# Fitting a helical minibinder to CheX

A protein surface that mixes exposed hydrocarbon with polar groups poses a double problem. A partner must fit closely enough to displace water, and it must compensate any polar group that it buries. This site on the chemotaxis protein CheX from Metabacillus is such a surface, with methionine, phenylalanine and isoleucine side chains lying among a glutamate, glutamines and accessible backbone. The binder is a helical protein of 76 residues.

Target sequence: MSATDLKIVTTIQEAMMNSIKQIIPLQTVKVDSKTGSKEITLNFAVLVGLTGEIKGKILYKGEVSLFSSVGNIMFGMEIEGDMLKSFAGELGNMISGGFCTNVSANGMTVDITSPTILDGNSTISGFKEAVELDVLFQNNETLNIAVMID

Starting binder sequence: MSEEEEEEERQRKIIERFADFFYEMYLKKKAKENGVSFEEMKEAVREEEGLKNEVEEKKRKFMENYRKEKEAVAAQ

Predicted starting complex, target first:
Amino acid sequence: MSATDLKIVTTIQEAMMNSIKQIIPLQTVKVDSKTGSKEITLNFAVLVGLTGEIKGKILYKGEVSLFSSVGNIMFGMEIEGDMLKSFAGELGNMISGGFCTNVSANGMTVDITSPTILDGNSTISGFKEAVELDVLFQNNETLNIAVMID
Amino acid sequence: MSEEEEEEERQRKIIERFADFFYEMYLKKKAKENGVSFEEMKEAVREEEGLKNEVEEKKRKFMENYRKEKEAVAAQ
């Protein structure tokens, strides 16, 4: 991996973590990262398209309990069913917007598309590179993020 | 604008965006409970001061709670 590739990976990791911390009102306890995956599996996730100087997709994977607990903390009410899917989509949208803002501070112009909810066992492949983050929060819930680059 | 002012503005926009989402969720729930469409419920809230005050109070409580939760995380 070249020095330029490492800088881009680090920029992506930092931009994503800064956005997550800015939006999700839960303390991060542990963050693990990796690159090099050729396919990503999921059961429940939010998918957001990425356009511009970085092309690809951002995937936010988590158990339904992660999204419902974040919603409960934020709104003070139980969020289930279609409302939970709508909230997960909005959360993915907001985090992705913050990600784009943070990446633009490094001179790369990117934009996002509307979020799509993926509910069911799926495998995503066909991307050239993936930068992954596994974020453990103080309530023992985990959010797994994959920035998949075409 | 200073870096502090830019960050405060960004946080305000985040809170407002989620407050708008909360407003929509809450009204859709009320519409379902009252057996009316979402558009009908929006019109009722615009026209009835009691409903308008109720919805604004719920929105205010959301914003206060979200800010408090964020501050609690930052204090660690």

The binder meets CheX with its first and third helices. Each mutant is made from the current lead, initially the starting design, and compared with it. All structures and binding outcomes here are computed predictions, with no measurement behind them.

## p.Ile14Trp

Binder Ile14, in the first helix, rests against target Gln22, Ile23 and Met94. Once p.Ile14Trp is made, the binder is predicted to grip CheX more loosely than the current lead does.

Tryptophan still meets target Gln22 and Ile23 but loses Met94. Binder Arg10 gains contact with target Thr101, while binder Phe18 and Lys70 part from target Glu90 and Pro25, respectively. The indole is probably too bulky to settle where isoleucine fits, and Ile14 stays.

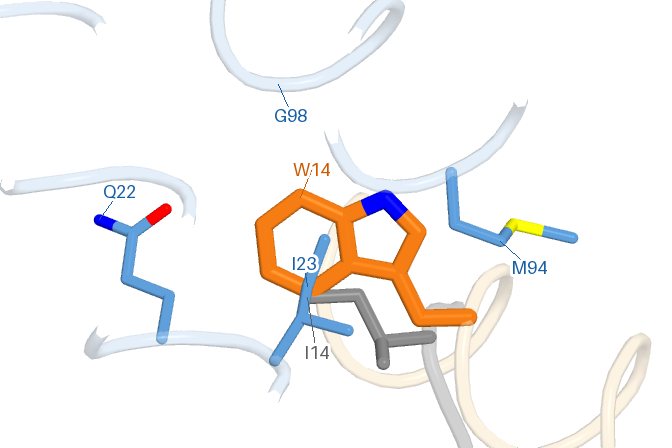
Binder p.Ile14Trp, with the old side chain in gray, the new one in orange, and target Gln22, Ile23, Met94 and Gly98 in blue. Dashes in these pictures mark polar contacts in a single prediction; the text follows the consensus of the predictions, so the two can differ.

## p.Glu69Ala

In the third helix, binder Glu69 lies against target Ile73. The predicted verdict on p.Glu69Ala is an equivalent binder.

Alanine touches target Pro25 instead, and binder Asn65 loses its hydrogen bond to the backbone of target Ile73. The carboxylate seems to offer little net benefit among these nonpolar neighbors. The lead is unchanged.

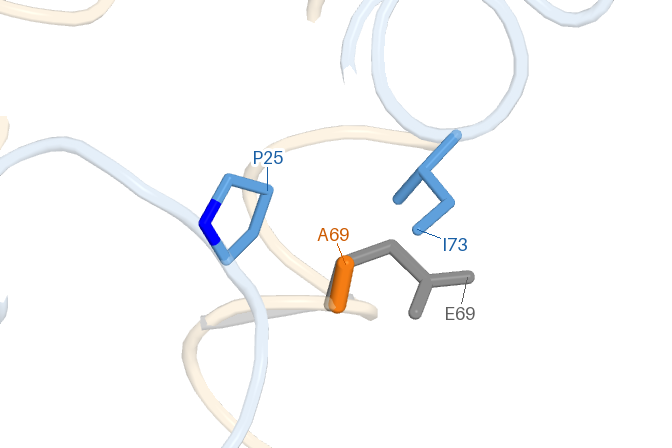
Binder p.Glu69Ala beside target Pro25 and Ile73.

## p.Met25Lys

Binder Met25, in the first helix, sits among target Phe75, Ile79 and Met83. If p.Met25Lys is made, binding is expected to be far poorer.

Lysine keeps target Met83 and forms a hydrogen bond to Ser86, but gives up Phe75 and Ile79. Elsewhere, binder Phe18 reaches target Leu91, and binder Lys70 bonds to the backbone of target Lys21. These gains probably cannot repay the cost of drawing a charged amine out of water into a hydrophobic patch. Methionine is retained.

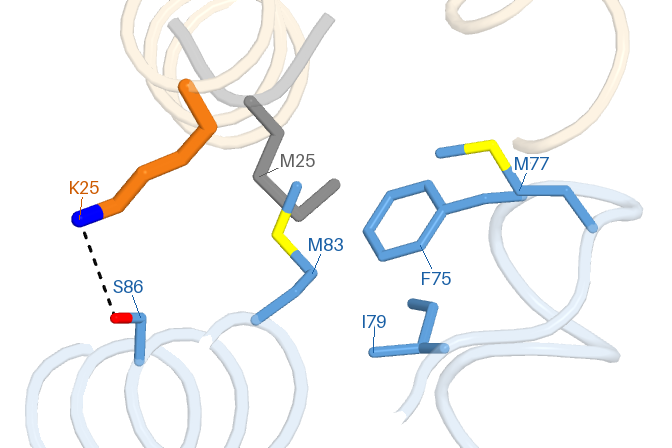
Binder p.Met25Lys with target Phe75, Met77, Ile79, Met83 and Ser86.

## p.Glu7Lys

Early in the first helix, binder Glu7 forms a hydrogen bond with target Gln22. With p.Glu7Lys in place, the modelled grip is about as tight as that of the current lead.

The lysine finds no lasting partner, while binder Lys70 gains a hydrogen bond to the backbone of target Lys21. The original bond may be worth little because water can readily replace it at the edge of an interface. The mutation is not carried forward.

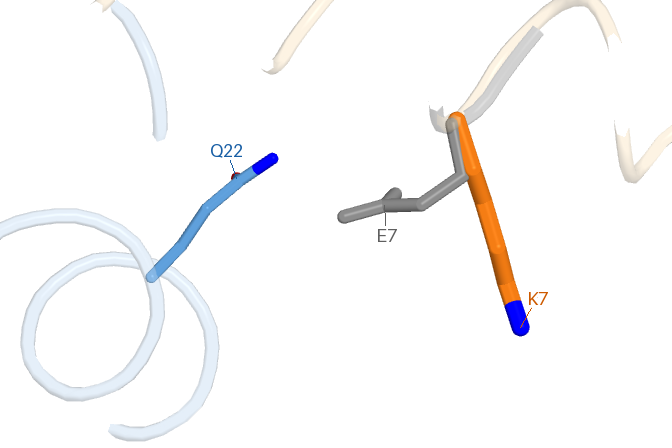
Binder p.Glu7Lys near target Gln22.

## p.Glu69Met

Binder Glu69, still resting on target Ile73, is now exchanged for an uncharged chain of similar length. For p.Glu69Met, the computed verdict is an improved binder.

Methionine spans target Pro25, Ile73 and Met74. Binder Phe18 loses contact with target Glu90, and binder Asn65 loses its bond to the backbone of target Ile73. Since removing the charge with alanine makes little difference, the benefit probably comes from the added nonpolar contact. This mutant becomes the current lead.

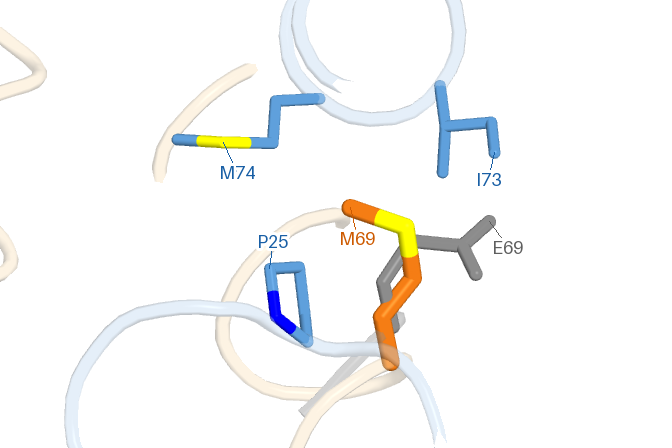
Binder p.Glu69Met with target Pro25, Ile73 and Met74.

## p.Met69Phe

The newly installed binder Met69 touches target Pro25, Ile73 and Met74. If p.Met69Phe replaces it with an aromatic ring, predicted binding is much poorer.

Phenylalanine retains target Pro25 and Ile73 but misses Met74, and binder Val73 separates from target Gln27. Hydrophobicity alone appears insufficient: a rigid, flat ring may be unable to follow a contour that a flexible chain can trace. The lead keeps Met69.

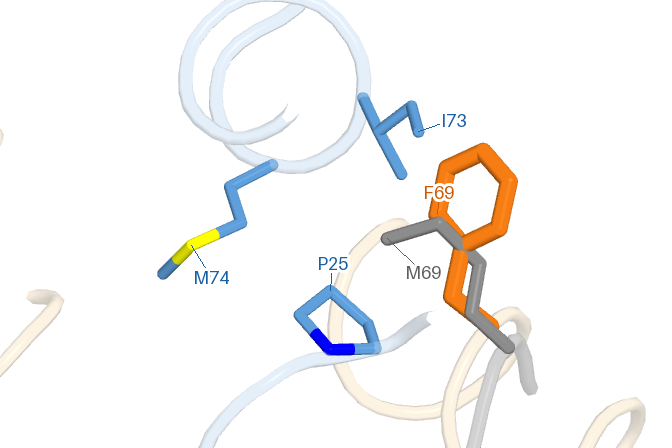
Binder p.Met69Phe with target Pro25, Ile73 and Met74.

## p.Met69Ile

The mutation p.Met69Ile puts a branched aliphatic residue where binder Met69 bridges target Pro25, Ile73 and Met74. Once it is made, the binder is expected to hold CheX more loosely than the current lead does.

Isoleucine also reaches target Pro25 and Ile73 without Met74. New contacts from binder Phe18 to target Leu91, and from binder Lys70 to the backbone of target Lys21, do not make up the difference. Of the residues tried here, only methionine reaches target Met74, which suggests that a long, unbranched nonpolar chain matters. Met69 remains.

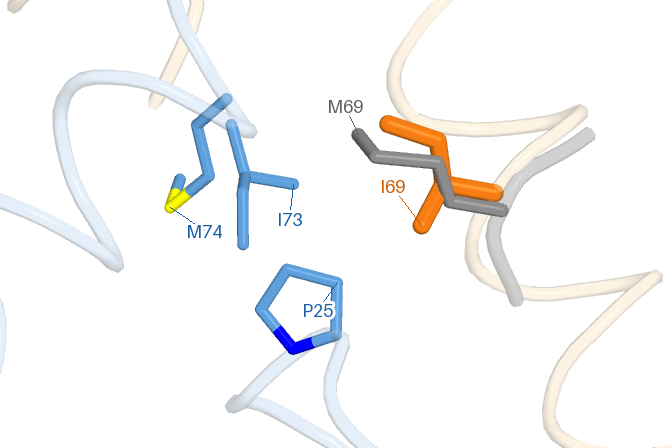
Binder p.Met69Ile with target Pro25, Ile73 and Met74.

## p.Arg10Met

Binder Arg10, in the first helix, only grazes target Gln22 and Thr101. The verdict on p.Arg10Met is a binder of equivalent predicted strength.

Methionine makes just a glancing contact with target Gln22. This position probably lies too far out for a hydrophobic side chain to bury useful surface, and the lead keeps its arginine.

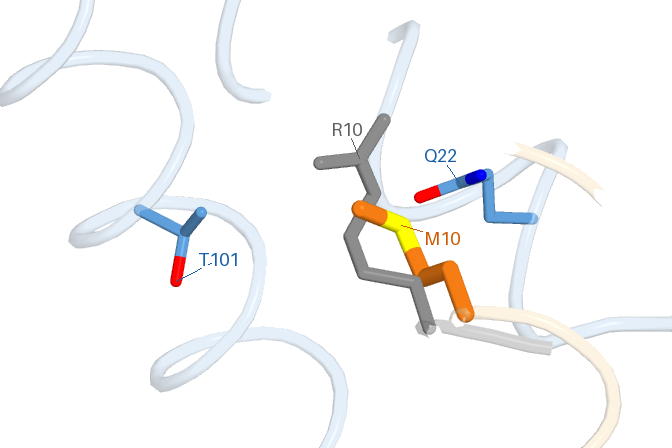
Binder p.Arg10Met near target Gln22 and Thr101.

## p.Met25Ala

In the current lead, binder Met25 contacts target Phe75, Met77, Ile79 and Met83. If p.Met25Ala trims it to a methyl group, binding is predicted to be comparable.

Alanine retains only target Met77. Binder Lys29 now also touches that residue, and binder Phe21 gains target Met83 while losing Glu90. These neighbors may partly cover for the missing chain. The tolerance of alanine suggests that the penalty for lysine stems more from its charge than from lost packing. The mutant is not adopted.

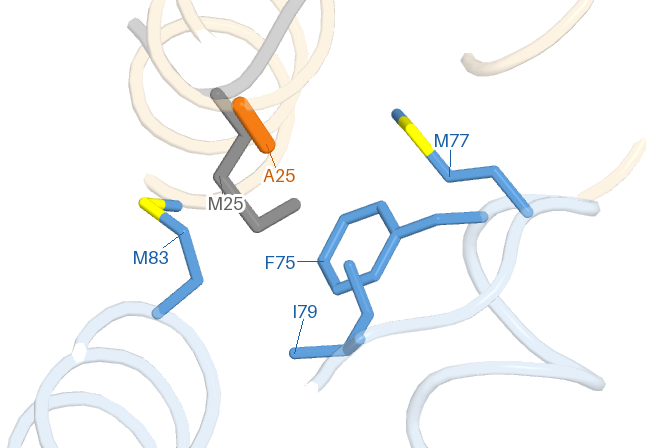
Binder p.Met25Ala with target Phe75, Met77, Ile79 and Met83.

## p.Phe22Tyr

Binder Phe22, in the first helix, leans on target Phe75 and Met77. Once p.Phe22Tyr adds a hydroxyl, the computed grip is about as tight as the current lead's.

Tyrosine keeps the same partners and forms no new hydrogen bond to CheX. The ring common to both residues apparently does the work. Phe22 stays in the lead.

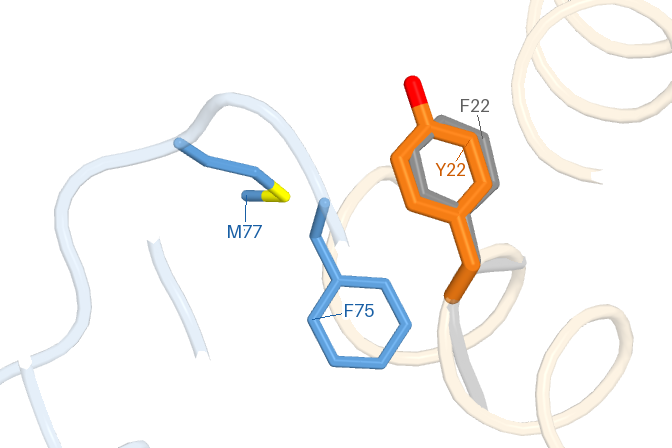
Binder p.Phe22Tyr beside target Phe75 and Met77.

## p.Phe18Ile

From the first helix, binder Phe18 reaches target Ile23, Met74, Phe75 and Met94. The p.Phe18Ile mutant is judged an equivalent binder in the prediction.

Isoleucine keeps all of these except target Ile23. Binder Ile14 also loses target Met94, and binder Tyr66 loses target Met74. The thinner contacts do not explain the unchanged outcome, although it suggests that an aliphatic residue can serve here. The lead retains Phe18.

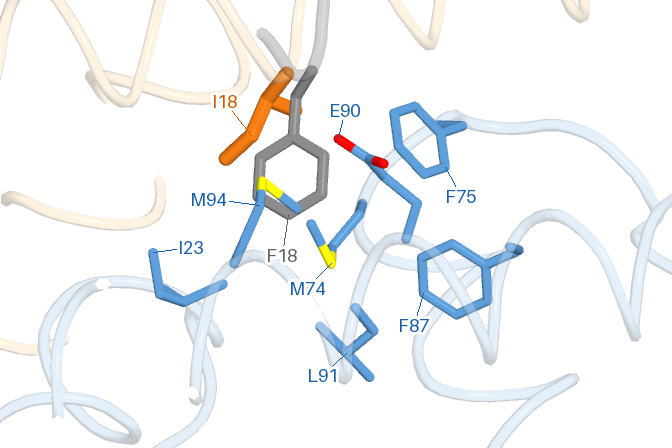
Binder p.Phe18Ile among target Ile23, Met74, Phe75, Phe87, Glu90, Leu91 and Met94.

## p.Lys70Leu

Binder Lys70, in the third helix, lies along target Gln22 and Pro25 and donates a hydrogen bond to the backbone of that glutamine. If p.Lys70Leu is made, binding is predicted to be better.

Leucine gives up the hydrogen bond and settles against target Ile23 and Pro25. Binder Phe18 gains target Glu90 and Leu91, while binder Ile14 loses target Gln22 and binder Val73 loses its packing against target Gln27. A compact hydrocarbon probably covers this nonpolar spot without the cost of partly desolvating an amine. The mutant, which also carries Met69, becomes the current lead.

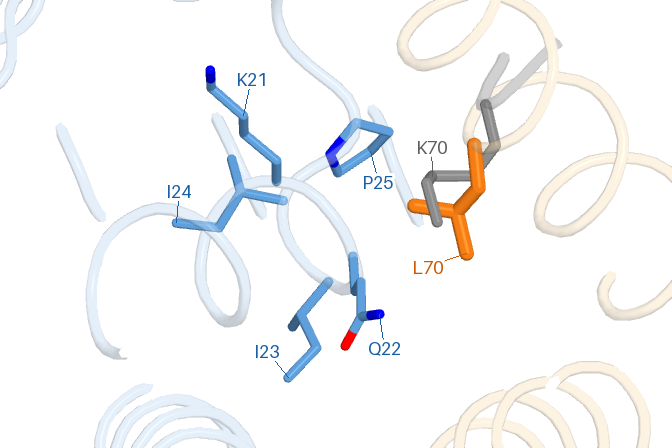
Binder p.Lys70Leu with target Lys21, Gln22, Ile23, Ile24 and Pro25.

## p.Met25Ile

Binder Met25 still nestles among target Phe75, Met77, Ile79 and Met83. After p.Met25Ile, the binder is expected to grip about as tightly as the current lead.

Isoleucine preserves all these contacts. Together with the alanine result, this suggests a position that accepts nonpolar side chains of quite different shapes. Methionine is kept.

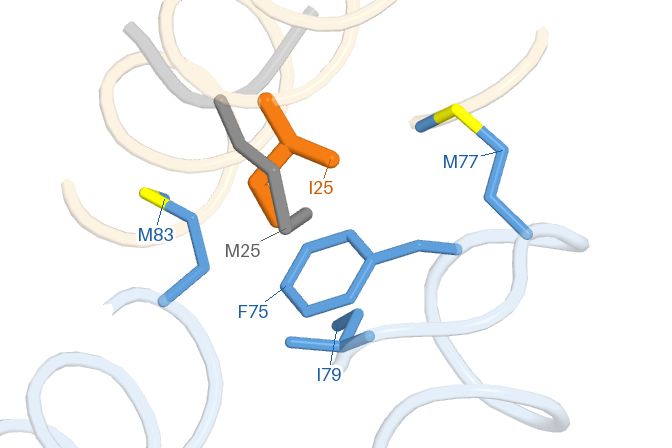
Binder p.Met25Ile with target Phe75, Met77, Ile79 and Met83.

## p.Phe22Val

The ring of binder Phe22 extends across target Phe75 and Met77. For p.Phe22Val, the predicted verdict is an impaired binder.

Valine touches target Phe75 but falls short of Met77. Phenylalanine and tyrosine each span both residues and fare alike, so reach is the likely requirement. The mutation is set aside.

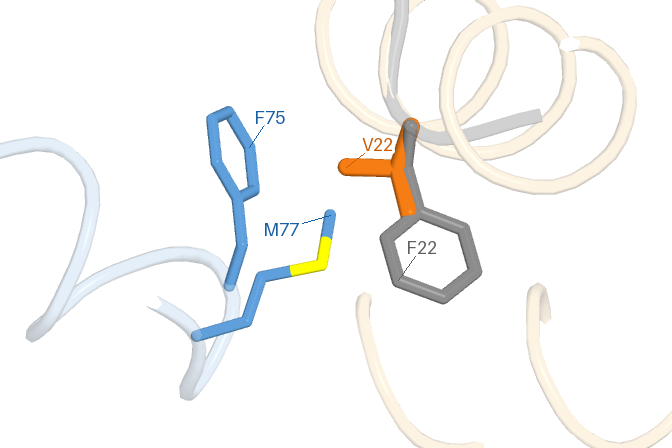
Binder p.Phe22Val beside target Phe75 and Met77.

## p.Tyr26Phe

One turn farther along the first helix, binder Tyr26 rests on target Met77. If p.Tyr26Phe removes its hydroxyl, modelled binding is comparable.

Phenylalanine only brushes target Met77, so neither the hydroxyl nor close contact from this position seems to contribute much. The lead keeps Tyr26.

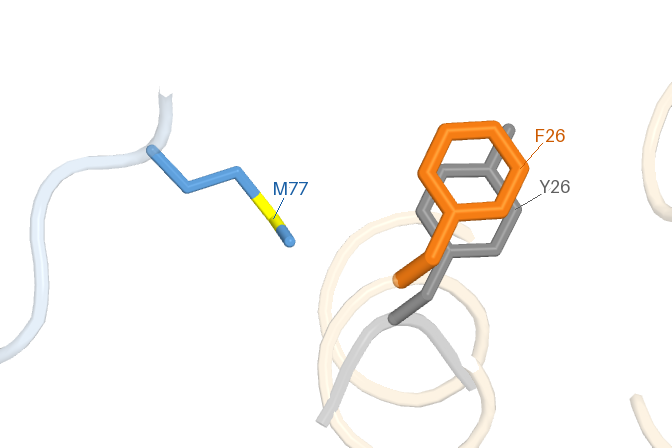
Binder p.Tyr26Phe near target Met77.

## p.Tyr66Val

Binder Tyr66, in the third helix, lies against target Pro25 and Met74 and forms a hydrogen bond to the backbone of target Ile23. Once p.Tyr66Val is made, the predicted grip is far looser than the current lead's.

Valine retains only target Met74, and binder Phe18 loses target Glu90. Tyrosine probably suits this spot because it covers nonpolar surface while satisfying a backbone polar group. Valine has neither the length nor the hydroxyl, and this mutant cannot separate the two effects. Tyr66 stays.

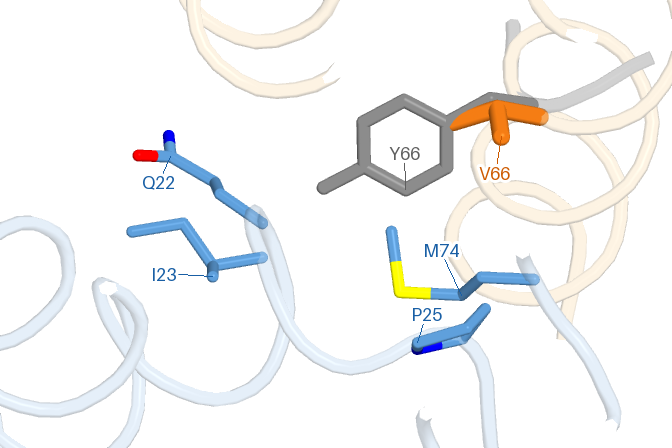
Binder p.Tyr66Val with target Gln22, Ile23, Pro25 and Met74.

## p.Tyr66Arg

The mutation p.Tyr66Arg places a long, charged hydrogen bond donor where binder Tyr66 meets target Pro25, Met74 and the Ile23 backbone. The computed verdict is a severely impaired binder.

No reliable bound arrangement emerges, so the arginine's contacts cannot be described. A flexible, strongly hydrated side chain is plausibly a poor substitute for a neutral ring that holds its hydroxyl in place. The lead again keeps tyrosine.

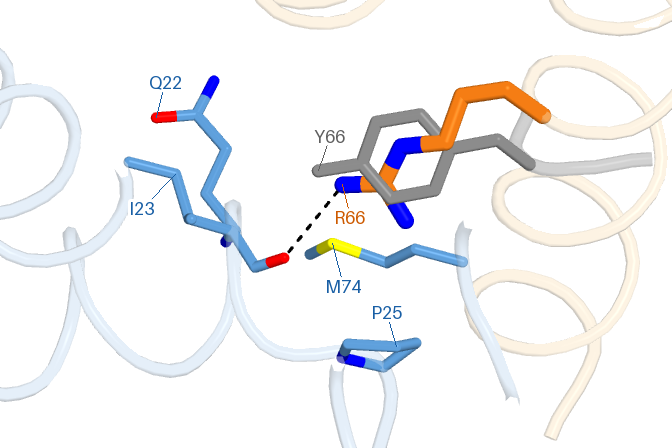
Binder p.Tyr66Arg with target Gln22, Ile23, Pro25 and Met74.

## p.Lys28His

Binder Lys28, in the first helix, touches target Met83. If p.Lys28His is made, binding is expected to be comparable.

Histidine maintains the contact with target Met83, which apparently depends little on which of these polar side chains supplies it. The mutation is not carried forward.

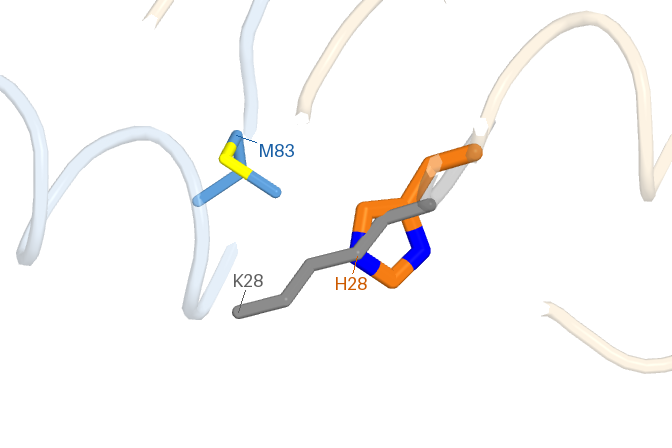
Binder p.Lys28His beside target Met83.

## The design with p.Glu69Met and p.Lys70Leu

The best design overall carries p.Glu69Met and p.Lys70Leu, adjacent mutations in the third helix. It is predicted to bind far better than the starting design, and its interface is modelled with confidence.

Final binder sequence: MSEEEEEEERQRKIIERFADFFYEMYLKKKAKENGVSFEEMKEAVREEEGLKNEVEEKKRKFMENYRKMLEAVAAQ

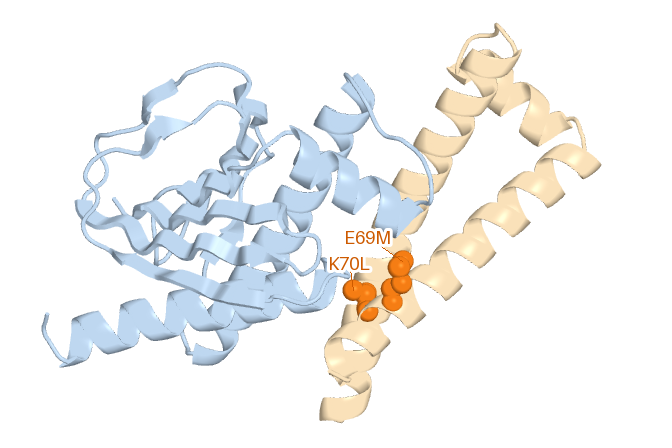
The whole final complex, with CheX in pale blue, the binder in pale orange, and the changed binder side chains Met69 and Leu70 as orange spheres.

## What CheX wants from a binder

The predictions favor closely fitted, uncharged side chains over target Ile23, Pro25, Ile73 and Met74. On the binder's third helix, this means tyrosine at position 66 for packing and a backbone hydrogen bond, flexible methionine at 69, and leucine at 70.

On the first helix, they favor isoleucine over tryptophan at binder position 14, a substantial hydrophobic residue at 18, an aromatic ring at 22 that spans target Phe75 and Met77, and a nonpolar residue at 25. Binder Arg17 forms a salt bridge with target Glu90, and binder Phe21, Phe62 and Val73 extend the nonpolar face, but no mutant tests their importance. Binder positions 7, 10, 26 and 28 tolerate the substitutions tried.

The changes to avoid in the binder are excess bulk at 14, lysine at 25, shortening to valine at 22 or 66, arginine at 66, and phenylalanine or isoleucine at 69. Predicted binding to this site benefits from hydrophobic side chains where their length and shape match the surface beneath them.